Side-chain replacements in a minibinder against a DUF2288 domain-containing protein

The surface that this binder covers on the DUF2288 domain-containing protein is mostly helical. Two stretches, far apart in sequence, together present leucine, phenylalanine and alanine side chains among polar and charged ones. The 89-residue minibinder faces them with its third and fourth helices. All structures here, and every gain, loss or unchanged result, are computed rather than measured.

Target sequence: MSNTDILRSKINLETAAYPWSELLRHFASGTVLVVQPGLDLVEVAFHMAEDHADVISALLEHGQMGKVSDEQAQAWLEQDAQHWTVVVKPWILVQERQK

Starting binder sequence: SSLSSLLSELEIRLRGLRASAESMQRMIDFFKEISEFFAGNEVLAQLWQEFLDALEDDLEEFRRTGSQEAFDKFRDIASRFIQFMRRNQ

Here is the predicted structure of the unmutated complex.
Amino acid sequence: MSNTDILRSKINLETAAYPWSELLRHFASGTVLVVQPGLDLVEVAFHMAEDHADVISALLEHGQMGKVSDEQAQAWLEQDAQHWTVVVKPWILVQERQK
Amino acid sequence: SSLSSLLSELEIRLRGLRASAESMQRMIDFFKEISEFFAGNEVLAQLWQEFLDALEDDLEEFRRTGSQEAFDKFRDIASRFIQFMRRNQ
């Protein structure tokens, strides 16, 4: 198993589901990044952990990753939406769980 | 309009904010005074409390360290808090 495979497995094990209500302090602090549905959250977190700036910059530029808007934060709180969540310091990456 | 006047005052206070525990505490105290305008909205009240708690955490870090980083985080959160209130008035 390669070193990159070990890191991906660690990120996958550290990914957990949280209701948005448990993430509000991080939203208030401005440290939450949302990853759009259809992307592999573990792969995005891997690229951040490895400092692959070109990949992350492309995601930001194309709107596939970004900060949480006020409107989205309120909507998620009203529904207490569940999110896949993983920490890549200082960021907390979240992706809404699809039903 | 009363809320609009308070938000304008918050903007002024943010511009006058100094890197000192006293200045930062006064900013928090003013945010707390304004929170009563949202007392009837449970969702907004919950979000407001999380903003206040984040500001208090950065003030406590500033008290311990005196760091410019803690002050800069505080100022950023305060600015975001004012914009949040302005969009939701």

Each mutant carries one replacement in the binder and is compared with the best design so far, from which it is made.

What does R80K do in the fourth helix? The mutant underperforms the starting design in silico. Binder Arg80 hydrogen bonds to the backbone of target Phe27 and Ala28, whereas the lysine version cannot be placed reliably on the target. Lysine keeps the positive charge, so what is missing is probably arginine's broad guanidinium group, which can reach neighbouring carbonyls at once.

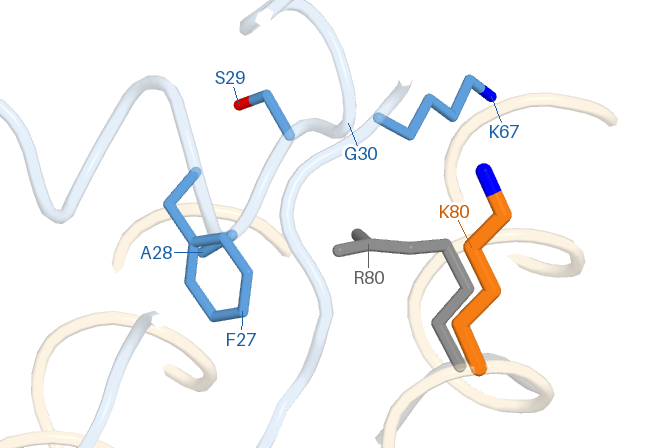
R80K near target Phe27, Ala28, Ser29 and Lys67, laid onto the earlier pose, with the old side chain gray, the new one orange and target residues blue. Only one of the repeated predictions is pictured each time, with dashes for its possible hydrogen bonds; the description keeps to bonds found in a majority of the models.

How does R87Q, further along that helix, fare? It is expected to reduce affinity. Binder Arg87 forms a salt bridge with target Asp70, and with glutamine no dependable complex emerges. A neutral amide is presumably a poorer partner for the carboxylate, and Arg87 stays.

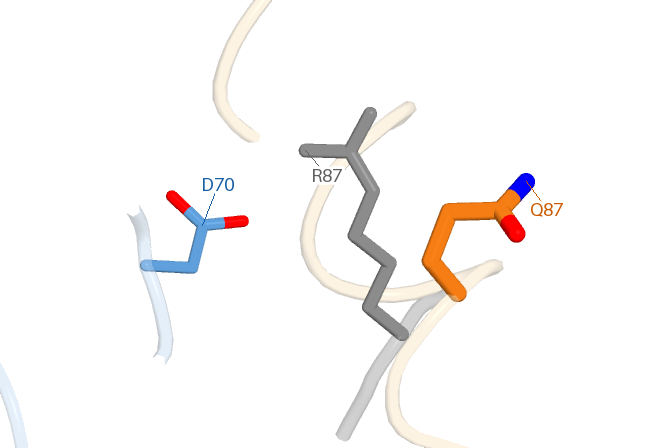
R87Q beside target Asp70, laid onto the earlier pose.

What follows from F51N in the third helix? This mutant underperforms in silico. Binder Phe51 rests against target Phe27 and Ala28, while the asparagine mutant's position on the target is uncertain. A short polar side chain seems ill suited to covering these nonpolar residues.

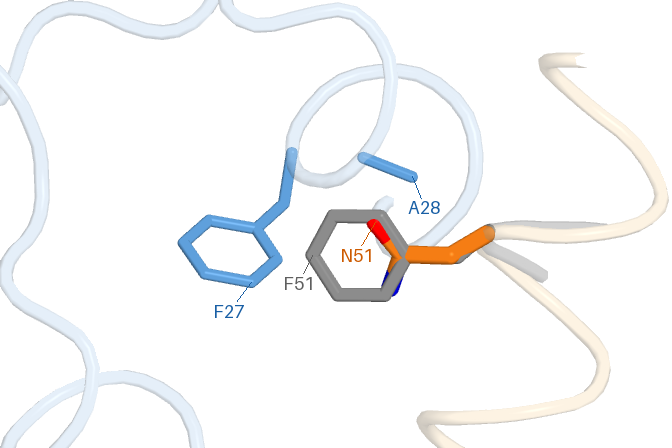
F51N with target Phe27 and Ala28, superimposed on the earlier pose.

What is the effect of I77V in the fourth helix? It is expected to enhance affinity, and the mutant becomes the best design so far. Binder Ile77 lies against target Ser29, whereas valine, one carbon smaller, only grazes target Ala28 and Ser29. The smaller group may let the helix settle more easily, though the contacts alone do not explain the gain.

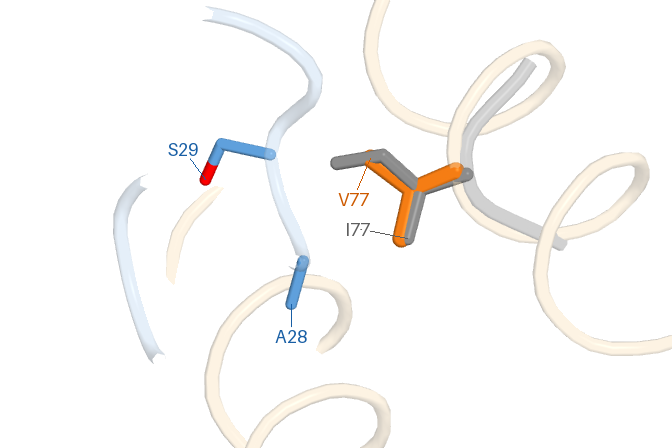
I77V next to target Ala28 and Ser29.

With Val77 in the binder, how does F51L compare? It underperforms in silico by a wide margin. The binder ring that meets target Phe27 and Ala28 is gone, and no trustworthy arrangement is predicted. Leucine is also hydrophobic, which suggests that phenylalanine's size and flat shape matter as well.

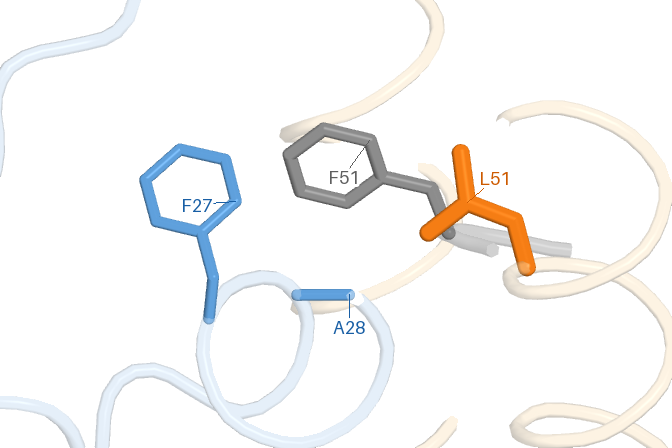
F51L facing target Phe27 and Ala28.

And F51D at the same position? A large reduction in affinity is expected, so the binder keeps Phe51. The aspartate mutant has no well-defined placement. Besides giving up the ring's contact with target Phe27 and Ala28, it would probably have to strip water from a charged group to approach them.

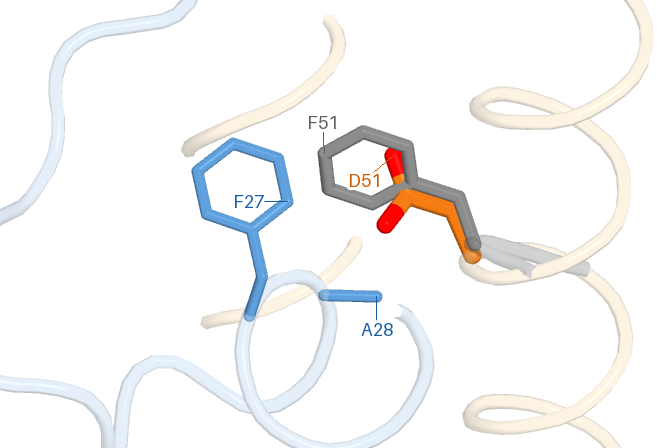
F51D laid onto the earlier pose, with target Phe27 and Ala28.

What happens with Q46R in the third helix? The mutant strongly outperforms the best design so far in silico and takes its place. Binder Gln46 lies across target Leu24 and Leu77. Arginine preserves both contacts and adds a hydrogen bond to the backbone of target Ser21. Its long chain appears able to cover the leucines while its tip reaches a new partner.

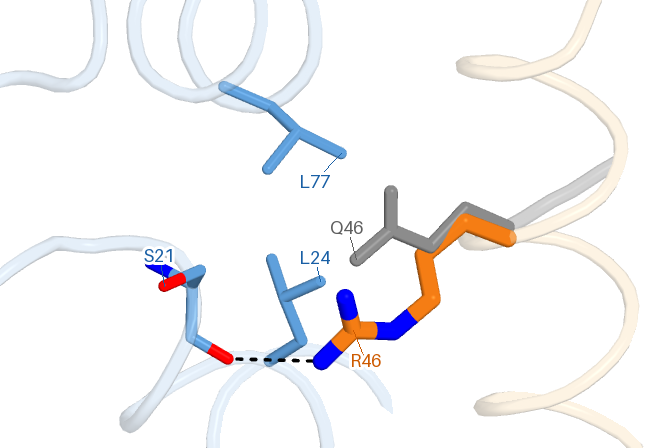
Q46R among target Ser21, Leu24 and Leu77.

What if R46D reverses the charge there? Affinity is expected to fall sharply, and binder Arg46 is retained. Where arginine engages target Ser21, Leu24 and Leu77, aspartate yields no reliable model of the complex. It is probably too short to span those residues, and would hold its charge close to the leucines.

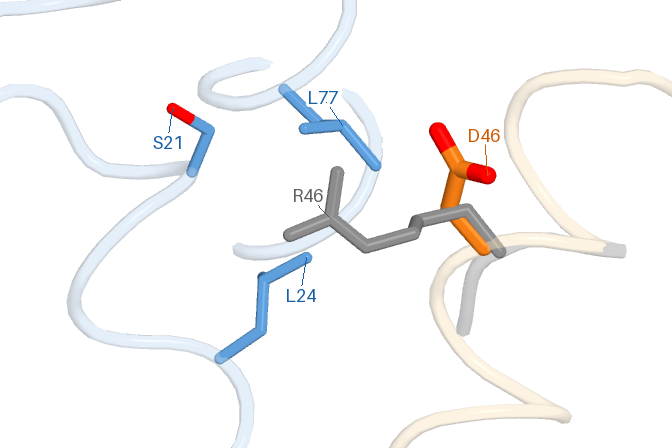
R46D with target Ser21, Leu24 and Leu77.

How does the third helix respond to A54S? The mutant underperforms badly in silico. The methyl group of binder Ala54 sits against target Ala28, and with serine the binding arrangement becomes uncertain. The only addition is a hydroxyl, so this spot may be too snug or too nonpolar to accept it.

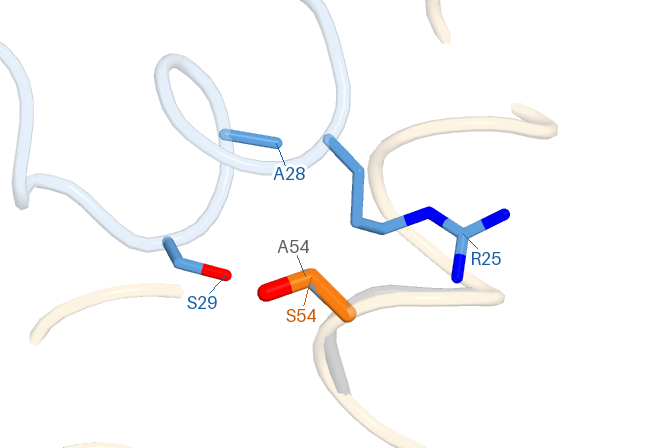
A54S near target Arg25, Ala28 and Ser29, superimposed on the earlier pose.

What comes of E50G, one turn earlier in that helix? It is expected to enhance affinity greatly and is carried forward. Binder Glu50 leans on target Leu24 and forms a salt bridge with target Arg25, while glycine merely brushes those two and target Ala28.

Contacts also shift elsewhere. Binder Leu47 now reaches target Ala73, binder Ala54 meets target Arg25, and binder Arg80 meets target Ser29. Binder Arg46 and Leu47 both leave target Leu24, and Arg46 loses its hydrogen bond to target Ser21. Glycine usually destabilizes a helix, but here removing the side chain may permit a seating that is worth more than the salt bridge.

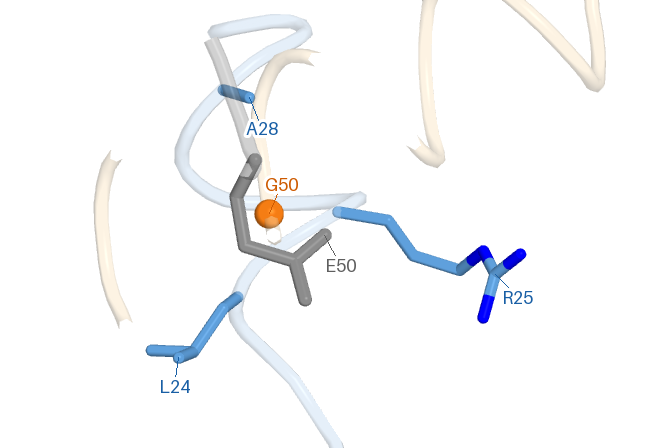
E50G opposite target Leu24, Arg25 and Ala28.

In this new setting, what does R46A do? Predicted affinity is essentially unchanged, and the binder keeps Arg46. By now the arginine rests only on target Leu77, and alanine makes glancing contact with target Leu24 and Leu77. With the backbone hydrogen bond already gone, there seems to be little left to lose. A side chain's value can depend on the replacements around it.

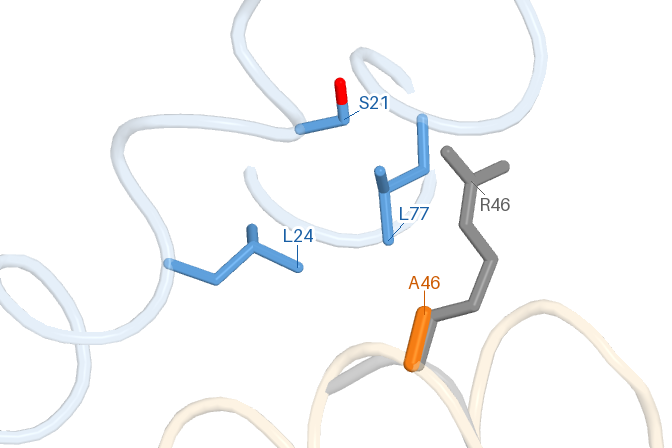
R46A near target Ser21, Leu24 and Leu77.

What about L47A, next door? This mutant falls far short of the best design so far in silico. Binder Leu47 nestles among target Phe27, Ala73, Gln74 and Leu77, whereas alanine only skims target Leu24 and Leu77. Binder Val43, Ala54 and Val77 also lose contacts, and gains elsewhere, including a salt bridge from binder Asp53 to target Arg25, do not compensate. Leucine likely serves as an anchor linking the two target stretches.

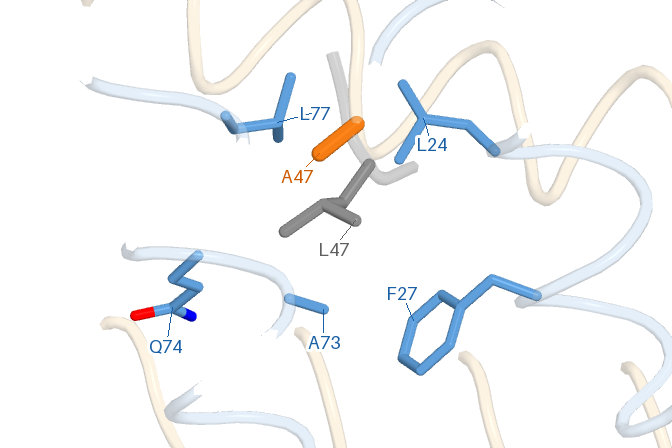
L47A amid target Leu24, Phe27, Ala73, Gln74 and Leu77.

How does F51Y, which adds a hydroxyl to the ring, perform? It is expected to reduce affinity. Like phenylalanine, tyrosine lies against target Phe27 and Ala28, but binder Val77 loses touch with target Ser29 and binder Asn88 no longer presses on target Asp70. Binder Arg80 also moves away from the like charge of target Lys67, which ought to help. The hydroxyl may disturb the fit, although the contacts give no clear cause.

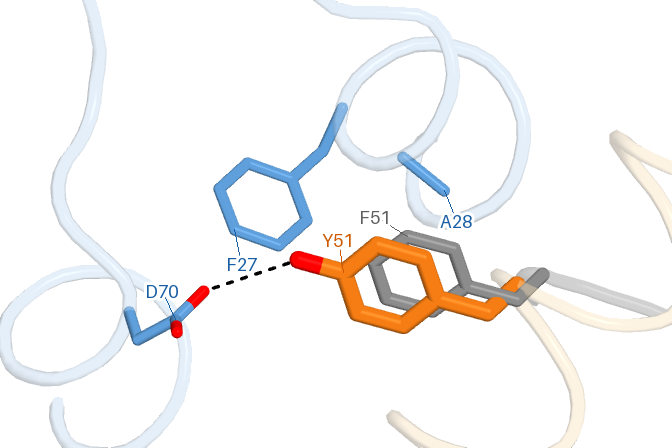
F51Y with target Phe27, Ala28 and Asp70.

What is the result of G50Y? The mutant underperforms severely in silico. Binder Gly50 makes only faint contact with target Leu24, Arg25 and Ala28, and with tyrosine no convincing complex is predicted. Since glycine also outranks glutamate, a bulky group here probably holds the third helix away from the target.

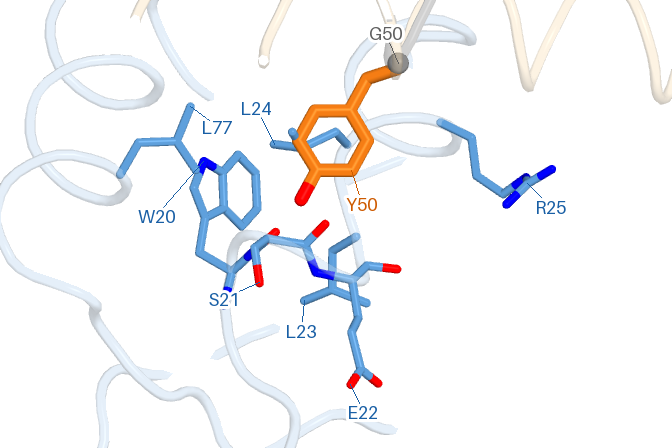
G50Y laid onto the earlier pose, with target Trp20 through Arg25 and Leu77.

Where does D76E in the fourth helix leave the design? It performs about equally in silico and is not adopted. Binder Asp76 scarcely reaches target Ser29, and glutamate has no consistent target partner. Binder Lys73 gains contact with target Ser29, including a backbone hydrogen bond, and binder Arg80 is no longer close to target Lys67, yet no net benefit appears. Position 76 seems peripheral.

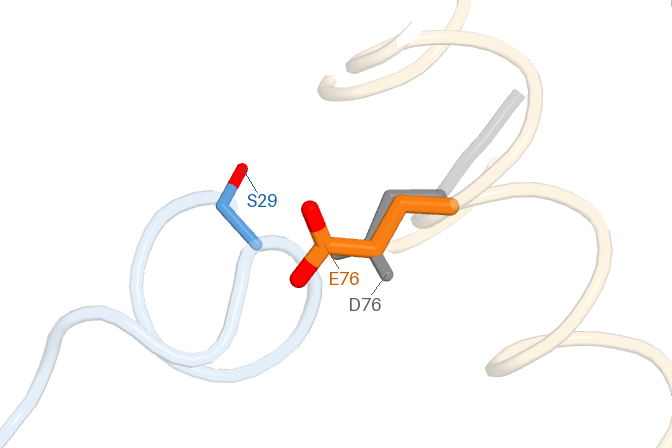
D76E near target Ser29.

What does R80V bring about? It is expected to reduce affinity substantially. Binder Arg80 hydrogen bonds to the backbone of target Phe27 and Ala28 and lies along target Ser29, while the valine mutant finds no assured position. Valine's side chain cannot form these bonds, and their loss apparently outweighs any relief from repulsion by target Lys67.

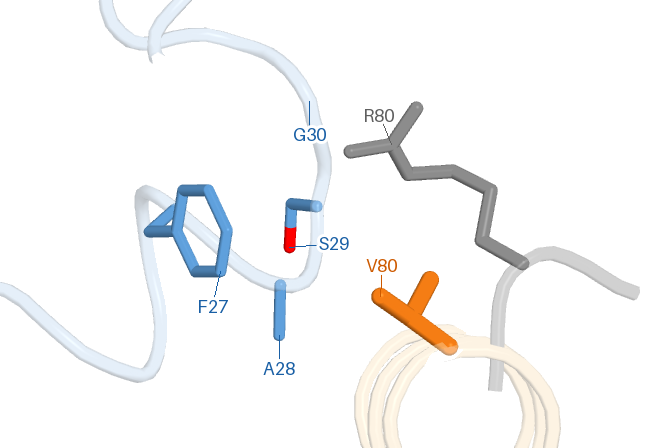
R80V beside target Phe27, Ala28, Ser29 and Gly30, superimposed on the earlier pose.

The best design overall carries Q46R+E50G+I77V. It far outperforms the start in silico, and its interface is predicted with confidence.

Final binder sequence: SSLSSLLSELEIRLRGLRASAESMQRMIDFFKEISEFFAGNEVLARLWQGFLDALEDDLEEFRRTGSQEAFDKFRDVASRFIQFMRRNQ

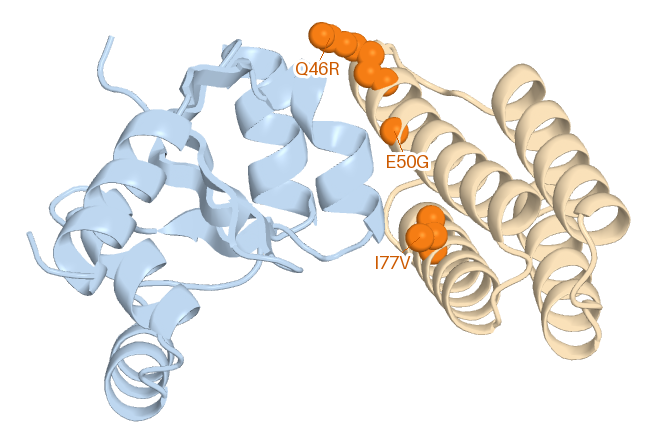
The whole final complex, with the target pale blue, the binder pale orange and the side chains that differ from the start as orange spheres.

For this target, the predictions favor a nonpolar centre on the binder: leucine at 47 against target Phe27, Ala73, Gln74 and Leu77, and phenylalanine at 51 against target Phe27 and Ala28. They also favor arginine at binder position 80 for backbone hydrogen bonds, and at 87 to pair with target Asp70. Binder Val43, Asp53, Asp57, Phe84 and Asn88 complete the modelled interface, though no mutant tests them.

Small side chains are preferred opposite target Leu24 to Ser29, namely glycine at binder position 50, alanine at 54 and valine at 77. Arginine at 46 helps while the binder has Glu50, but alanine does about as well alongside Gly50. The predictions argue against bulk at 50, a hydroxyl at 54, aspartate at 46, trimming Leu47, and exchanging Phe51, Arg80 or Arg87 for any of the alternatives tried, even chemically similar ones.